Target, a bacterial DUF6894 domain-containing protein: MPIFFIHSRRGGEIVRDVEGQELPGLEAAQAAATATVRELLADEIKHAKGPTLEAMIIADENGKELMTVRAKDILPEPLK

Starting binder, a nanobody numbered sequentially along its chain: QVQLQESGGGLVQAGDSLRLSCAASGRRAGNYSMGWFRQAPGKEREFVAGILWYGGSTHYADFVKGRFTISRDNVKNTVYLQMNSLKPEDTAVYYCAAAKFFVPSSFEAFVQYWGQGTQVTVSS

The two are predicted to dock like this:
Amino acid sequence: MPIFFIHSRRGGEIVRDVEGQELPGLEAAQAAATATVRELLADEIKHAKGPTLEAMIIADENGKELMTVRAKDILPEPLK
Amino acid sequence: QVQLQESGGGLVQAGDSLRLSCAASGRRAGNYSMGWFRQAPGKEREFVAGILWYGGSTHYADFVKGRFTISRDNVKNTVYLQMNSLKPEDTAVYYCAAAKFFVPSSFEAFVQYWGQGTQVTVSS
């Protein structure tokens, strides 16, 4: 499986993933990042802790940024 | 990089309680979602509970049925699993896990760091 590096932007600071991890592909990494951001948005509404997550950045082993999942682009789950 | 160390396992009687601890050390350990898994002899490792980084949202496997509670102390970077009403089928090695994603239905696929495990044995 390919190796991806998952960086995050919090409070204007980038927290770098220095080890990376094997994932099935970019689509899987993007889906996981999207789900995580959505959970954080819901949690911040309820618990307001720590520096705000602004983005998750998916990079390859050469440092090329392949995808950025920005919190501002993630819509809340639809209301019923 | 993150290092995880479990503690609190042991031998208990059915109906007893135990509290497992997982101390996370390393730079920015608070930026990880944390979880507990367990593996009984001859069985596959299974998800028990997970908690979002900085503590908030939690998720539990169906077999927990309100008996276990996951919590985290962000100052100590420690995650706890309070296990009440223990049954013999809860006998397993319990592993602490850390991930950068929080996808409860697929948490194991995204685990980046594992602890060494702590044995819990529940006799009838």

The site spans a helical face of the target, from A28 to H47, and neighbouring strands and loops. It mixes nonpolar residues (I6, L23, A32, L40, M56) with acidic ones (D17, E19, E39, D43). All structures and binding outcomes here come from computation, not measurement. Each candidate is made from, and compared with, the best design so far, called the template. Edits always name binder residues.

What does G56H in CDR2 do?

Prediction: Affinity is higher. Glycine only grazes target D43 and H47, whereas histidine rests against both, probably filling space left empty at this polar end of the helix. G56H enters the template.

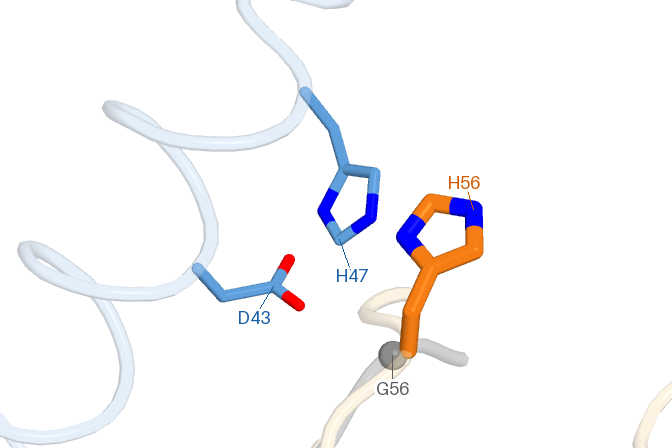
G56H beside target D43 and H47, with old side chains in gray, new ones in orange and target residues in blue. Each close-up shows one of several predicted models, with close polar atoms joined by dashes; a bond that most other predictions lack is treated as absent in the text.

How does W53R/T58P/F101G, spanning CDR2 and CDR3, fare?

Prediction: Binding is far less likely, and the model finds no reliable pose. In the template, W53 touches target L40, F101 sits among target I6, L23, A32, A33 and M56, and T58 has no lasting contact. Removing aromatic rings from nonpolar surface is a plausible cause, but the edits cannot be separated. None is kept.

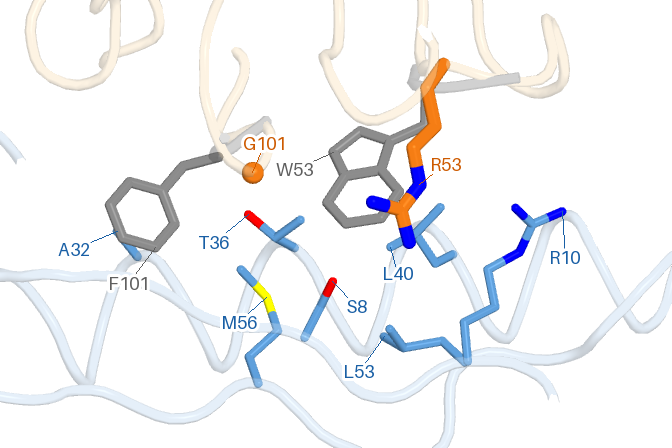
W53R and F101G laid onto the template's pose, near target T36, L40 and M56.

What follows from L52M in CDR2?

Prediction: The candidate binds much more weakly. Leucine lies against target E39, L40 and D43, while methionine retains only L40, which the neighbouring binder W53 stops touching. A branched side chain may fit this stretch of helix better than a flexible, linear one. L52 stays.

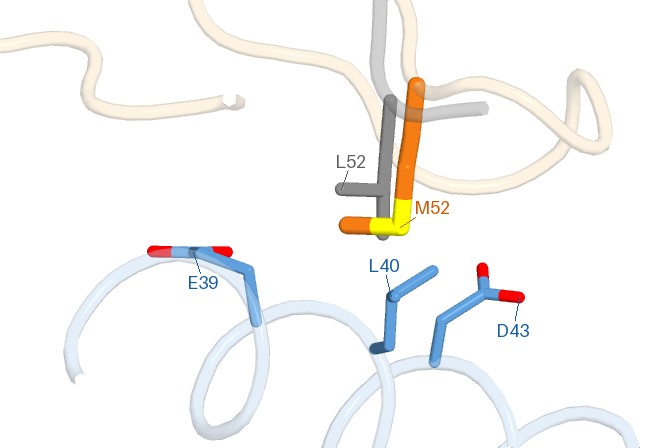
L52M with target E39, L40 and D43.

And Y32H, in CDR1?

Prediction: Binding is tighter. Neither residue touches the target consistently, so any effect is presumably indirect. Binder S57 gains a hydrogen bond to target E39, and binder K100 meets target D17, though why is unclear. Y32H is carried forward.

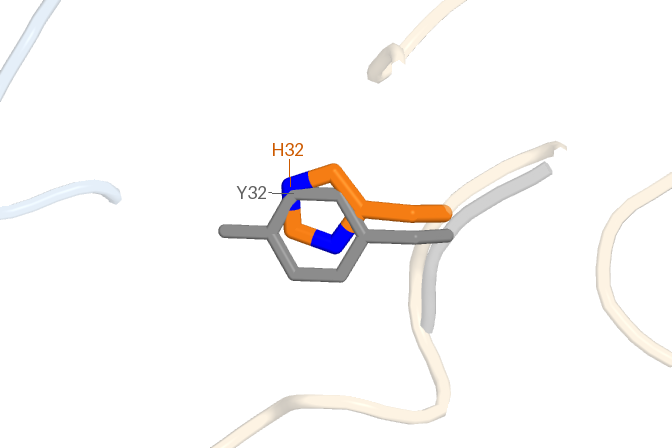
Y32H, with no target residue close enough to draw.

What happens with R28I/K100R/S106E, in CDR1 and CDR3?

Prediction: Affinity rises. R100 keeps the lysine's contacts with target I6 and D17 and adds a salt bridge to D17, an interaction well suited to arginine's broad charged group. I28 gives up the arginine's contact with target V15, and position 106 has no stable contact before or after. The salt bridge may explain the gain, but no edit is tested alone. All three join the template.

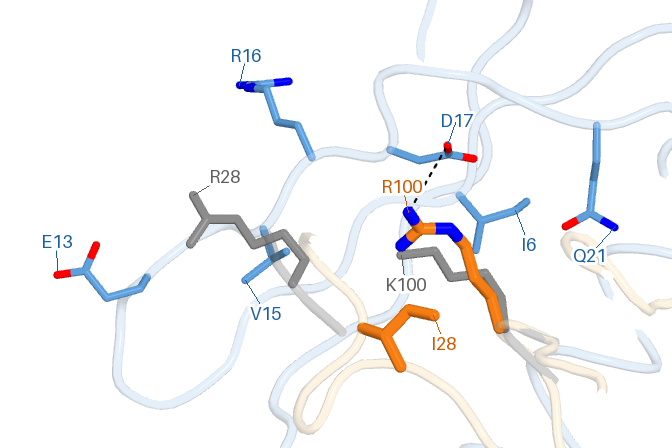
K100R and R28I near target I6, V15 and D17.

How does the complex respond to F102W in CDR3?

Prediction: Affinity falls sharply. F102 lies against target E39 and hydrogen-bonds through the backbone to target T36. Tryptophan merely brushes target A32 and A35, the pose moves, and binder L52 leaves target L40 and D43. The larger ring may not fit the original arrangement, so the template keeps F102.

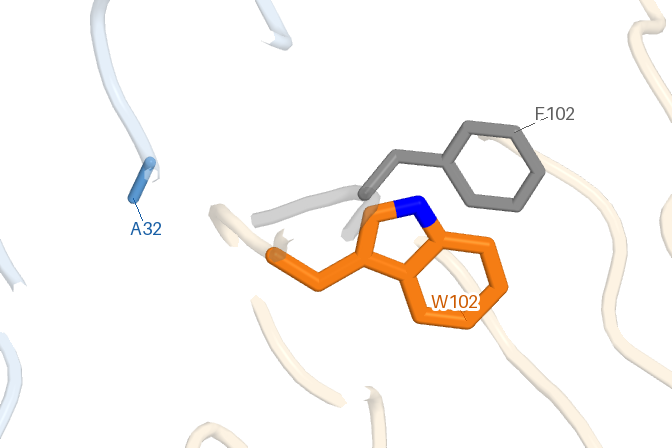
F102W near target A32, with the old binder laid onto the new pose.

What is the effect of Y113T, at the end of CDR3?

Prediction: The candidate binds more weakly. Tyrosine both leans on target E19 and hydrogen-bonds to it, while threonine makes no regular contact. It also has a hydroxyl, but probably lacks the reach. Y113 remains.

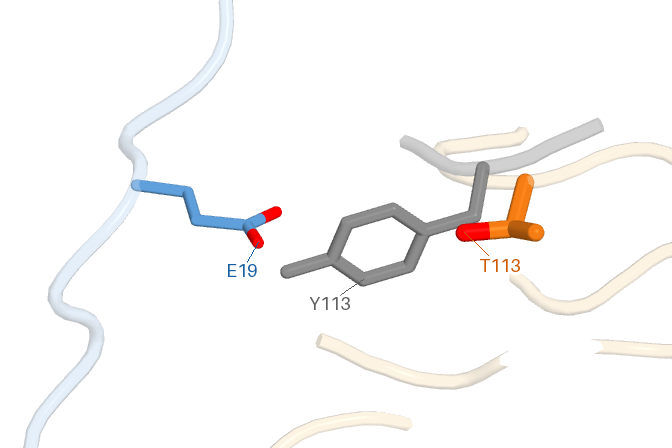
Y113T and target E19.

Where does H56G/R100S/F101G, in CDR2 and CDR3, lead?

Prediction: The candidate is much less likely to bind and has no dependable pose. The edits remove the histidine that now hydrogen-bonds to target D43 and H47, the arginine paired with target D17, and the ring amid the target's nonpolar patch. Any of these losses could contribute, and the template is unchanged.

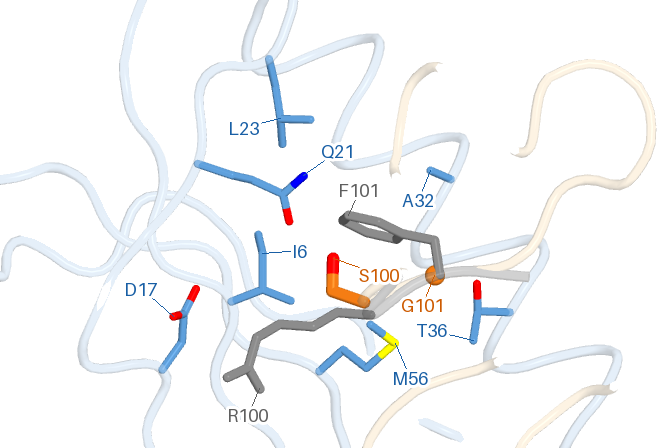
F101G and R100S laid onto the template's pose, near target I6, D17, L23 and M56.

What does L52M do in the present template?

Prediction: Affinity is lower, though the drop is smaller than before. Methionine holds target E39 and L40 this time but again misses D43, and binder W53 loses target S8, L53 and M56. Both results suggest that leucine's shape helps seat the adjacent tryptophan. The edit is dropped.

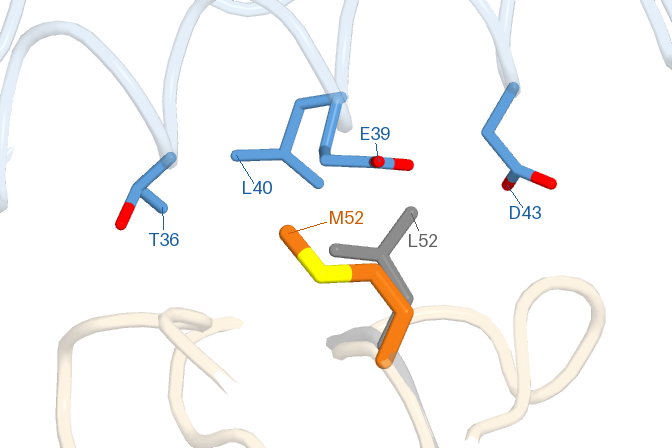
L52M among target T36, E39, L40 and D43.

How does F102A in CDR3 compare?

Prediction: Binding is far weaker. Alanine preserves the backbone hydrogen bond to target T36 and the contact with target E39, and even nestles against T36, so its own contacts do not explain the result. Elsewhere, binder W53 loses target S8 and T36. Since tryptophan also fares badly, phenylalanine may be the size that supports this loop, and it stays.

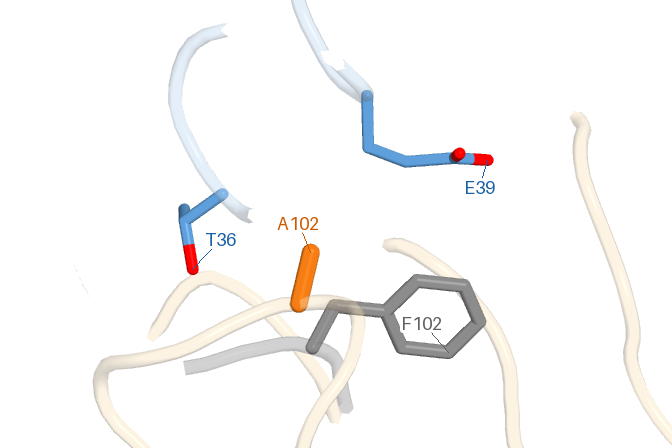
F102A with target T36 and E39.

What comes of A109R in CDR3?

Prediction: Affinity is about the same. Alanine skims target L23, and arginine reaches target P24 instead, while binder H56 loses a hydrogen bond to target D43. The position seems to lie at the rim, with room for a long side chain but little to gain. The template retains A109.

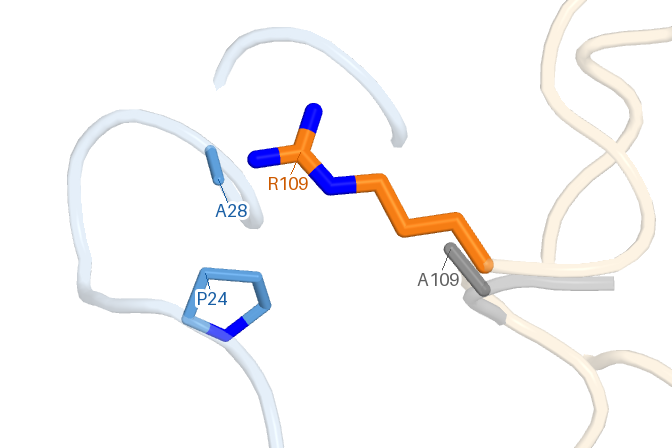
A109R near target P24 and A28.

What about F101L, also in CDR3?

Prediction: The candidate binds far more weakly. Leucine still touches target I6, A32 and A33, but not L23 or M56. Nonpolar character alone appears insufficient, as the broad ring spans more of the patch. F101 is kept.

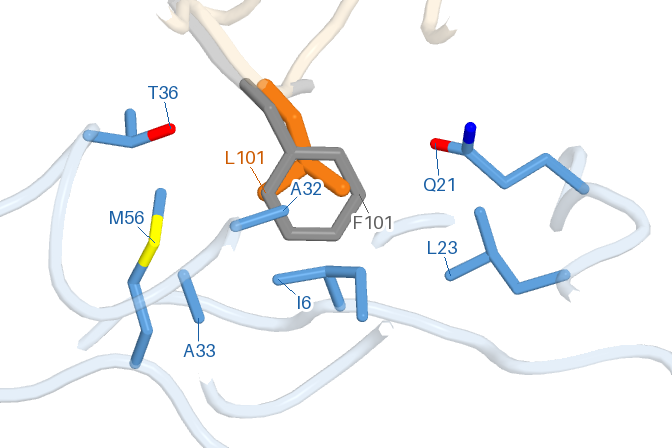
F101L among target I6, L23, A32, A33 and M56.

How does V103F in CDR3 turn out?

Prediction: Binding becomes much less likely, with no trustworthy pose to inspect. Valine sits against target A32, whose tiny side chain lets the binder come close to the helix. A phenyl ring probably crowds that approach. V103 stays.

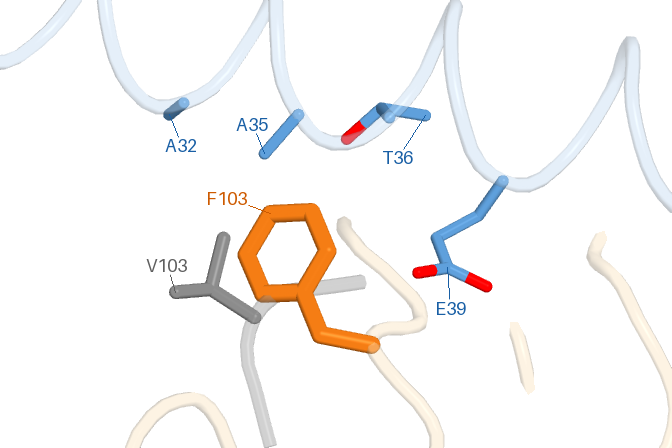
V103F near target A32, A35, T36 and E39.

What does the model make of F110V in CDR3?

Prediction: The candidate is far less likely to bind, and its placement is uncertain. F110 covers target L23 and A32 and forms a backbone hydrogen bond to target Q21. Valine could offer the same backbone, so the missing ring is the likelier problem. The edit is not adopted.

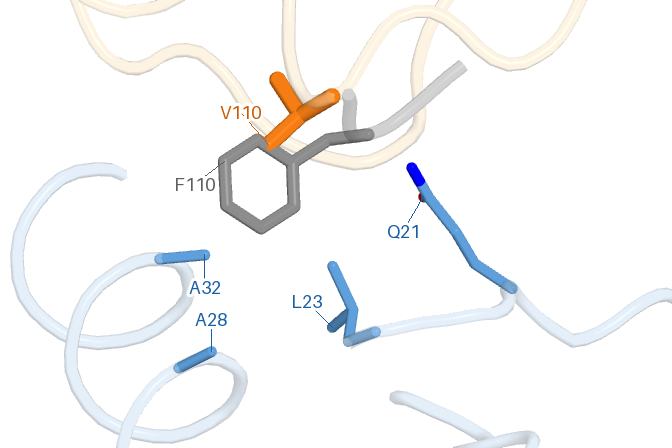
F110V near target Q21, L23, A28 and A32.

What results from S57T in CDR2?

Prediction: Affinity hardly changes. Serine hydrogen-bonds to target E39. Threonine bonds to target D43 instead, through both side chain and backbone, while binder H56 loses a bond to D43. This looks like an even exchange between nearby acidic partners. S57 remains in the template.

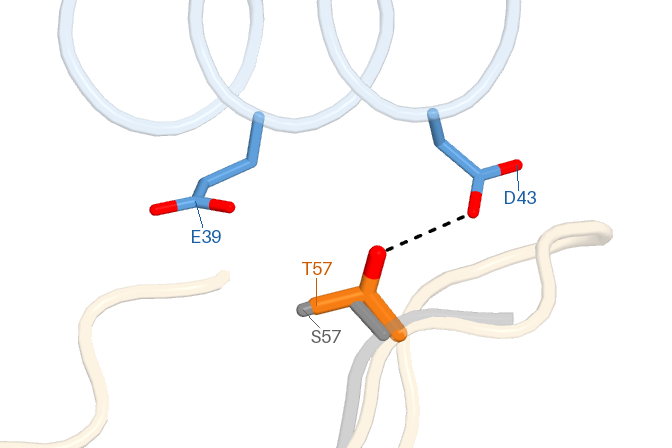
S57T with target E39 and D43.

What is the outcome of F101Q in CDR3?

Prediction: Binding is much less likely, and no convincing pose emerges. Glutamine puts a polar amide where the ring meets target I6, L23, A32, A33 and M56. As with leucine, it probably covers too little of the patch, and burying an amide would add a further cost. F101 stays.

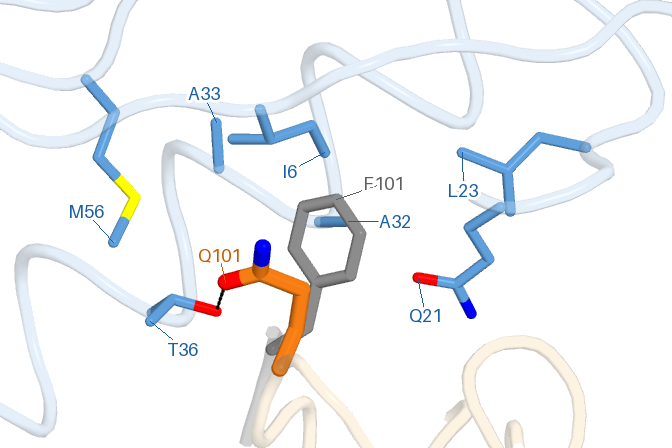
F101Q near target I6, L23, A32, A33 and M56.

The best design overall carries R28I/Y32H/G56H/K100R/S106E. It has a confidently modelled interface and is predicted to bind far more tightly than the starting nanobody.

Final sequence: QVQLQESGGGLVQAGDSLRLSCAASGRIAGNHSMGWFRQAPGKEREFVAGILWYGHSTHYADFVKGRFTISRDNVKNTVYLQMNSLKPEDTAVYYCAAARFFVPSEFEAFVQYWGQGTQVTVSS

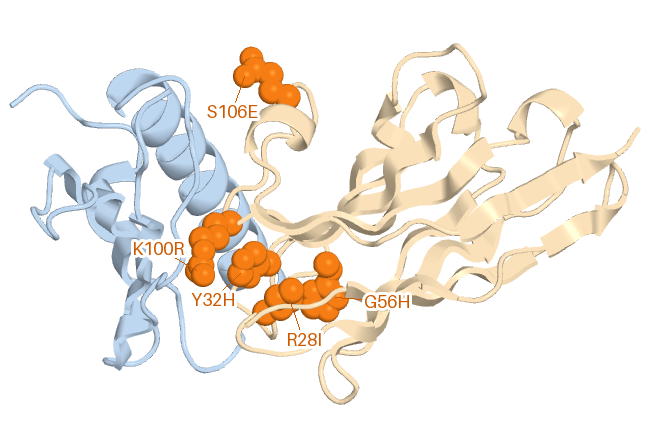
The whole final complex, with the target in pale blue, the binder in pale orange and side chains that differ from the start as orange spheres.

For this target, the predictions favor a closely fitted nonpolar core in CDR3: phenylalanine at 101 across target I6, L23, A32, A33 and M56, phenylalanine at 110 over target L23 and A32, a compact valine at 103, and phenylalanine at 102 along the helix. In CDR2 they favor leucine at 52, beside target L40. Binder W53 covers nearby nonpolar surface, though it is never edited alone.

Around that core, they favor polar side chains long enough to reach the target's acidic residues: histidine at 56 for target D43 and H47, tyrosine at 113 for target E19 and, less certainly, arginine at 100 for target D17. Histidine is preferred to tyrosine at 32 for reasons the contacts leave open, while threonine at 57 and arginine at 109 are tolerated. The changes to avoid, by the model, are shrinking any of the core phenylalanines, adding bulk at 102 or 103, making 101 polar, shortening 113 and putting methionine at 52.